User: Which surface of fungal deoxyuridine 5'-triphosphate nucleotidohydrolase does this 93-residue minibinder cover?

Target: MSATTTSTTATQSSKLLIKRLSEFAQLPTRGSAHAAGYDLYCARDNVIPAQGKALVDTDLSLAIPEGHYGRVAPRSGLASKHHIDTGAGVIDSDYRGPLKVLLFNFSKEDYKVAQGDRIAQLIIERISTPDIMEVESLEESVRGANGFGSTGYK

Starting binder: SEAERAVEEYERFAERAGPEDFYEIMGRFYDTYNKIAESGLSRREKRRLFRRLKRIVRRFARRHRRELSEEELAVMAHGAELLDEAIEELMNQ

Structure prediction before any mutation:
Amino acid sequence: MSATTTSTTATQSSKLLIKRLSEFAQLPTRGSAHAAGYDLYCARDNVIPAQGKALVDTDLSLAIPEGHYGRVAPRSGLASKHHIDTGAGVIDSDYRGPLKVLLFNFSKEDYKVAQGDRIAQLIIERISTPDIMEVESLEESVRGANGFGSTGYK
Amino acid sequence: SEAERAVEEYERFAERAGPEDFYEIMGRFYDTYNKIAESGLSRREKRRLFRRLKRIVRRFARRHRRELSEEELAVMAHGAELLDEAIEELMNQ
């Protein structure tokens, strides 16, 4: 009884649900079966000013599966070849607003983005969000307080 | 070589630059990266220069971490990842 209900719920939560907010939106695509991310497409022409930044529209709304988050990552080659990079964003599973991509332009010339251009990739990552328990002390570890990333221990 | 000079020039610029120079730091980073990648240097020499470039950009980010935005720090972290990928690719050849 309960096992059947659990199975049905898990199957329904495995999909990345997407709503197109305009006729100009293009659904994210993967370049191959092994690609880590989904290409995101520009919905309307934009210009990223030289030495500046702009929000670029995808005209998509997402429902990321529970237990995951979306990460907006740079498109391969765009940074090195055109000096365009993204400020990487986290998209929570309950965010339903329009997906926009923040792009930085590190060149001395304006960068034109055309409708239909691939501007970033979306990576869906599984996360753990355990409850927080405050403690007075922590058990010592081999690494201890060594290194930069070991901060936060008392 | 031109790539070595580029790394040296980048280091001198980065040492005197502040957080307000973020756009030029990253522009010069990508230019320097490309000069190394497109050079005729051996794989060993390219790896050495990529590692040096990585140290320079990471030092800048650490020095100014309280003044740089989360988005700016993410861009710099992505730059460091690009260097790690380039180094790994050269080791696999």

Model: It covers several strands, their neighbouring loops and a short helix. The binder's second helix lies across target Phe104, Phe106, His83 and Ser80, while its fourth meets Pro74, Asp85, Gly87 and the same phenylalanines. All structures and outcomes here are computed, not measured.

User: Each round mutates the best design so far, called the reference. How would you categorise A74N/V75A?

Model: Affinity-enhancing, by prediction. Binder Asn74 keeps alanine's contact with target Gly87 and adds a hydrogen bond to its backbone. Binder Val75 touched target Asp85, Phe104 and Phe106, whereas Ala75 reaches only Phe104. Binder His78 also gains a hydrogen bond to the backbone of target Thr86. The smaller side chain may let the helix settle, but neither mutation can take sole credit. Both carry forward.

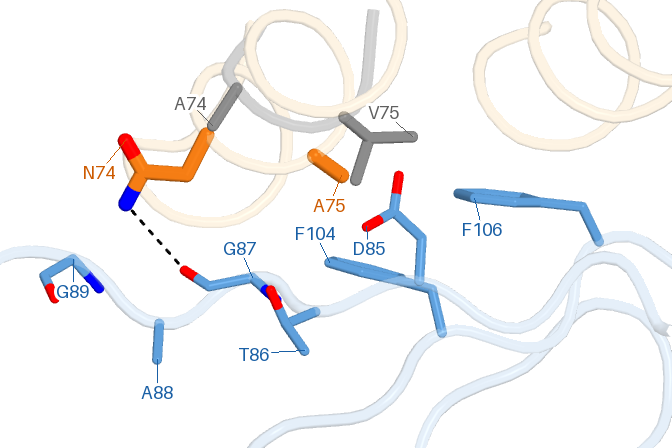
A74N/V75A near target Gly87, Phe104 and Phe106, with old side chains gray, new ones orange and target residues blue. Dashes in these pictures mark polar contacts in a single prediction; the text counts only contacts that most of the models share.

User: Could E72I/N74Q give the binder a tighter hold?

Model: No, the predicted hold is looser. Binder Ile72 meets target Phe104 as glutamate did, but the longer Gln74 loses the hydrogen bond to target Gly87. Binder Phe22 also leaves both target phenylalanines. Either mutation could be responsible, and the reference stands.

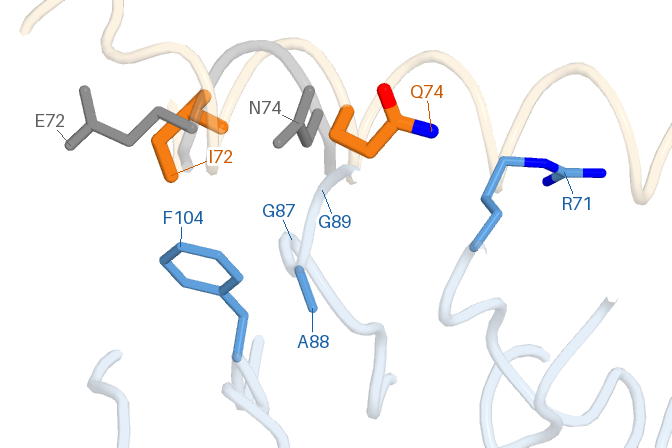
E72I/N74Q beside target Gly87, Ala88 and Phe104.

User: What does M26F do to affinity?

Model: It sharply reduces predicted affinity. Binder Met26 rests against target Phe106, and a rigid ring may not fit where flexible methionine does. The variant cannot be placed reliably, so that explanation is tentative. Methionine stays.

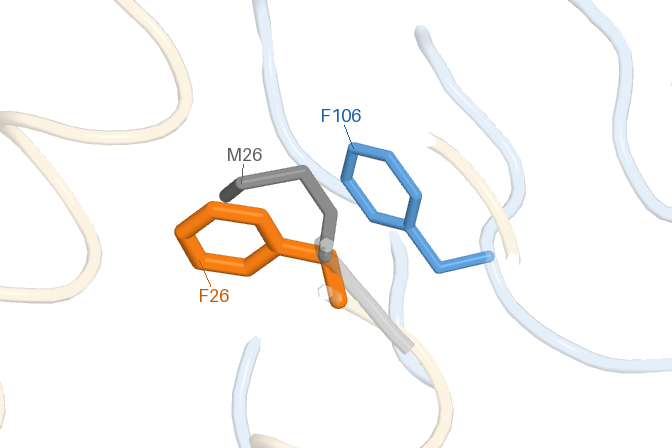
M26F beside target Phe106.

User: Following A75D, how does the binder compare with the reference?

Model: It is predicted to bind far worse. Binder Ala75 touches target Phe104, while the aspartate variant has no trustworthy bound arrangement. Burying a negative charge beside that ring and near target Asp85 is plausibly costly. Alanine remains.

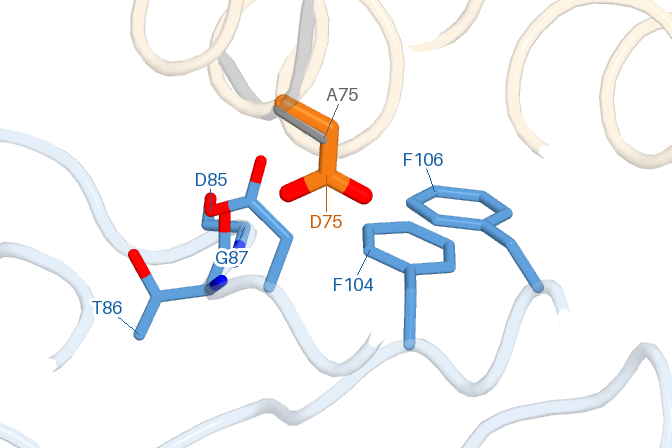
A75D overlaid on the earlier design's pose, near target Asp85, Phe104 and Phe106.

User: Does E81W hurt or help binding?

Model: It helps, according to the prediction. Binder Glu81 formed a salt bridge with target Arg71; Trp81 instead lies against Ala73, Pro74 and Ile123. Binder Leu82 gains contact with target Pro74 and Ser76, although binder His78 loses its hydrogen bond to target Asp85. Covering this nonpolar patch with a broad ring seems to outweigh the polar losses. Trp81 joins the reference.

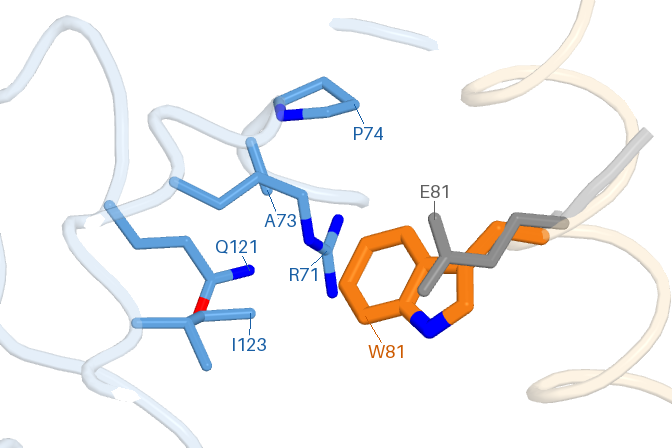
E81W among target Arg71, Ala73, Pro74 and Ile123.

User: Categorise Y30W/L82D by its effect on affinity.

Model: Strongly affinity-reducing, as modelled. Binder Trp30 keeps target Ala79 and His83 and adds Ser80, but lacks tyrosine's Phe106 contact and hydrogen bond to Asp85. Binder Asp82 gives up leucine's contacts with target Pro74 and Ser76, and binder Trp81 trades target Ala73 and Pro74 for Arg71. Losing a hydroxyl and replacing a nonpolar side chain with a charge could both matter. Neither mutation is kept.

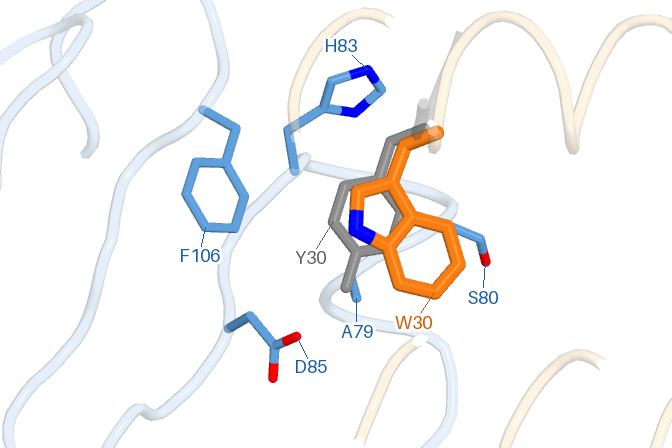
Y30W near target Ala79, His83, Asp85 and Phe106.

User: Could E71L tighten the hold?

Model: No, a much looser hold is expected, so glutamate stays. Binder Leu71 touches the same target residues, Gly87, Leu102 and Phe104. Elsewhere, binder Asn74 loses target Gly87 and binder Glu72 loses target Phe104. New links from binder Glu24 to target Lys108 and binder His78 to target Asp85 suggest a shifted fit that fails to compensate.

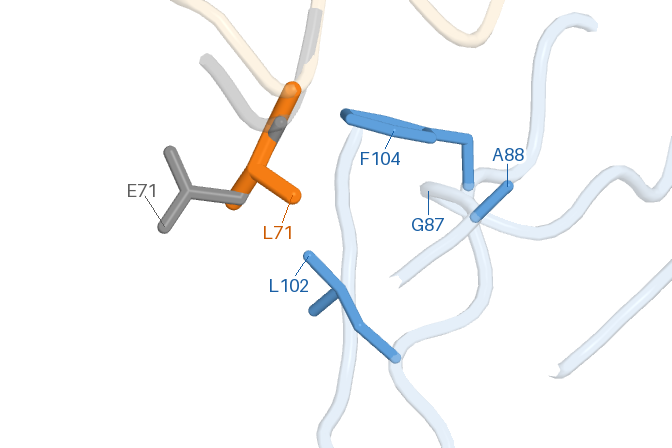
E71L beside target Gly87, Leu102 and Phe104.

User: What happens to affinity with H78N?

Model: Predicted affinity rises, and Asn78 is adopted. Like histidine, it touches target Pro74 and hydrogen-bonds to both the backbone and side chain of Thr86, though it no longer nestles against that threonine. A compact amide may make those bonds more comfortably, but the contacts alone don't explain the gain.

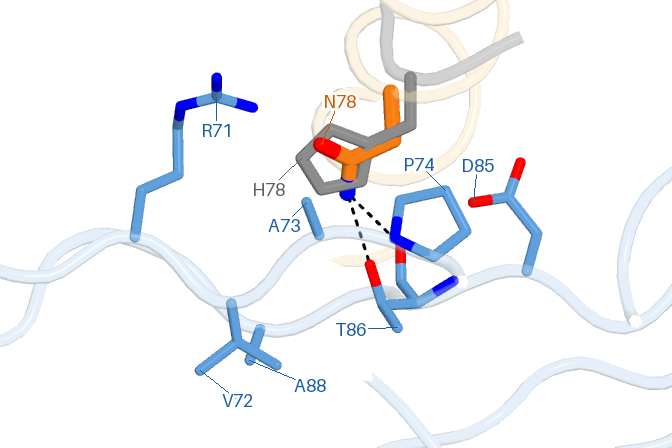
H78N near target Pro74, Asp85 and Thr86.

User: How does N74A/W81E compare with the reference?

Model: It binds worse in the prediction and is dropped. Binder Ala74 still touches target Gly87 but loses the backbone hydrogen bond and the Ala88 contact. Binder Glu81 regains its salt bridge with target Arg71 while abandoning Ala73, Pro74 and Ile123. Both reversions may contribute.

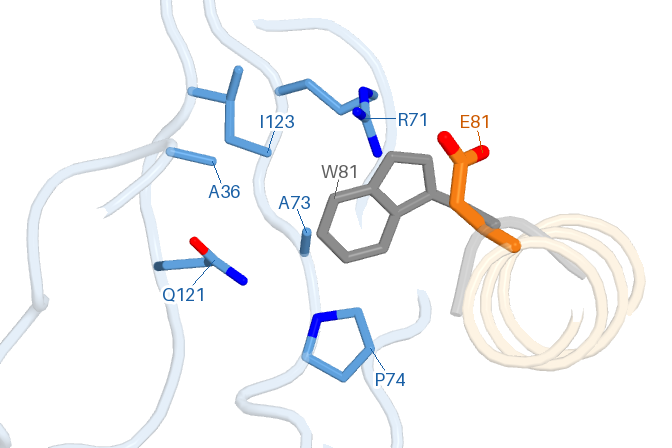
W81E among target Arg71, Ala73, Pro74 and Ile123.

User: Say whether N78R/W81E hurts or helps.

Model: It hurts predicted binding greatly. Binder Arg78 hydrogen-bonds to the backbones of target Val72, Thr86 and Ala88, but loses the Thr86 side-chain bond and brings positive charge close to Arg71. Binder Glu81 finds no lasting partner, and binder Leu82 leaves target Pro74 and Ser76. Repulsion and lost packing probably outweigh the added bonds. The reference is unchanged.

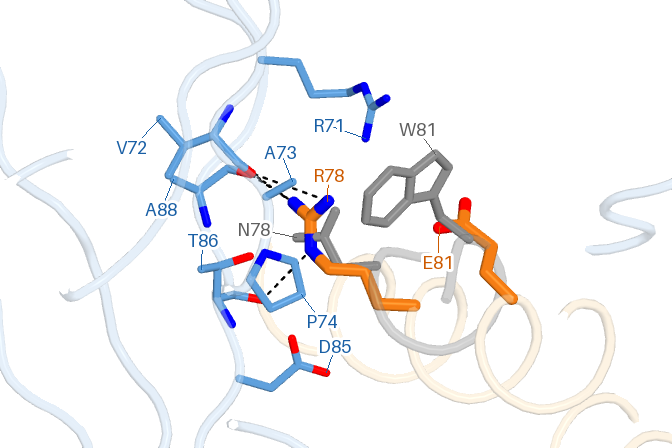
N78R/W81E near target Arg71, Val72, Pro74, Thr86 and Ala88.

User: Which category does W81Q fall into?

Model: Affinity-reducing, as computed. Binder Gln81 only grazes target Arg71, whereas tryptophan covers Arg71, Ala73, Pro74 and Ile123. This lone mutation supports the value of a large nonpolar surface here, and Trp81 stays.

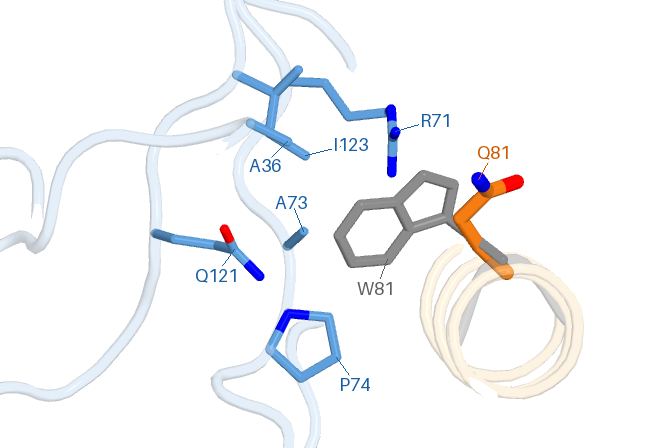
W81Q beside target Arg71, Ala73, Pro74 and Ile123.

User: Could Y23F give a tighter hold?

Model: No, the predicted hold stays similar. Either ring at binder position 23 contacts target Gln51, Gly52, Phe104 and Phe106, so the hydroxyl appears dispensable. The reference keeps tyrosine.

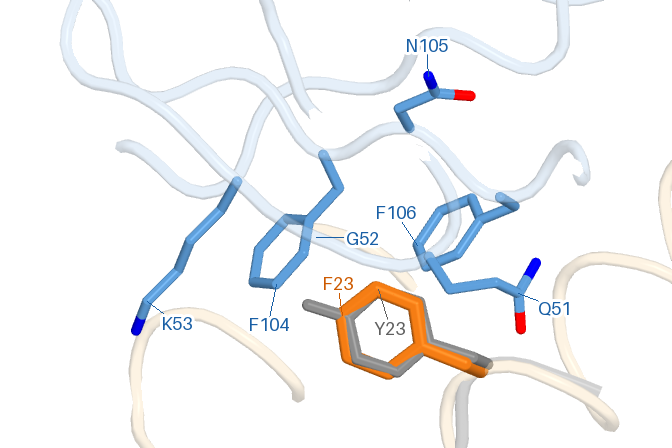
Y23F among target Gln51, Gly52, Phe104 and Phe106.

User: What does A75N do to affinity?

Model: It reduces modelled affinity substantially. Binder Asn75 reaches target Phe106 as well as Phe104, and binder Glu71 and Asn78 gain polar links to target Lys53 and Asp85, respectively. However, binder Phe22 and Tyr23 lose target Phe104, and binder Tyr30 loses its bond to target Asp85. A larger polar group seems to disturb the aromatic cluster, so Ala75 remains.

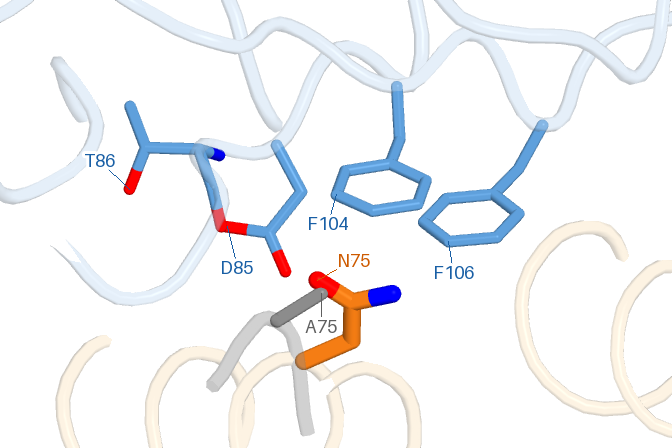
A75N near target Asp85, Phe104 and Phe106.

User: Following M26V, how does the binder compare?

Model: It is expected to bind worse than the reference. Binder Val26 still touches target Phe106, but binder Tyr30 no longer does. Methionine, which stays, may support this cluster better because it is long and unbranched.

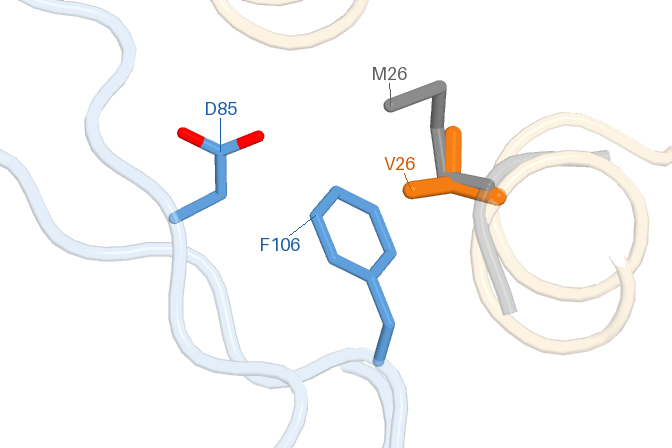
M26V beside target Asp85 and Phe106.

User: Does Y23Q hurt or help?

Model: It hurts predicted binding and is discarded. Binder Gln23 retains target Gln51 and Phe106 and adds a hydrogen bond to the Gln51 backbone, but loses Gly52 and Phe104. That bond apparently cannot replace an aromatic face.

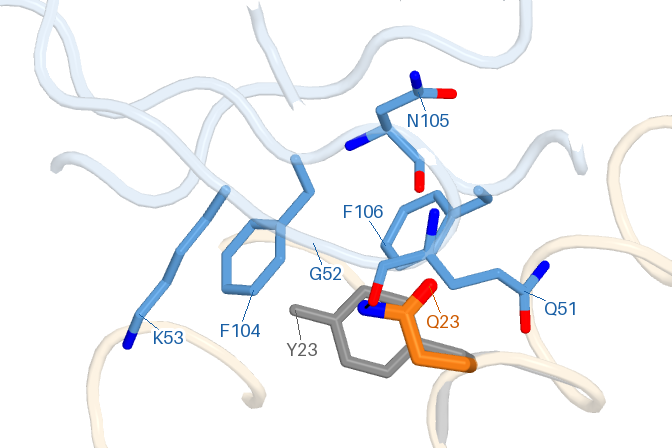
Y23Q among target Gln51, Gly52, Phe104 and Phe106.

User: Which design is best overall?

Model: The one carrying A74N/V75A/H78N/E81W, predicted to bind far better than the start, with a confidently modelled interface.

Final binder: SEAERAVEEYERFAERAGPEDFYEIMGRFYDTYNKIAESGLSRREKRRLFRRLKRIVRRFARRHRRELSEEELNAMANGAWLLDEAIEELMNQ

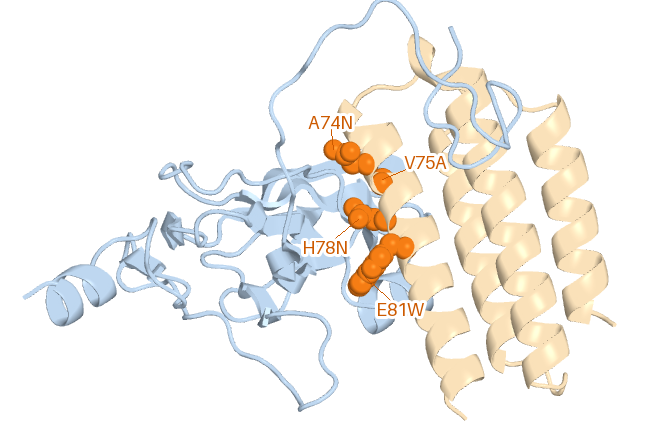
The whole final complex, with the target pale blue, the binder pale orange and side chains that differ from the start as orange spheres.

User: What does this target want from a binder?

Model: The predictions favor nonpolar cover over two patches. Around target Phe104 and Phe106, that means an aromatic ring at binder position 23, flexible methionine at 26 and small alanine at 75, alongside binder Phe22. Around target Pro74, it means tryptophan at binder position 81, flanked by Leu82.

Between the patches, they favor compact hydrogen-bonding groups: binder Asn78 for target Thr86 and binder Asn74 for the target Gly87 backbone, with binder Tyr30 reaching target Asp85. Positions 30, 74 and 82 change only in pairs of mutations, so their individual preferences are less certain.

They disfavor larger polar side chains at binder position 75, phenylalanine or valine at 26, leucine in place of Glu71, and probably positive charge near target Arg71. Added hydrogen bonds or salt bridges are not predicted to pay for lost aromatic packing.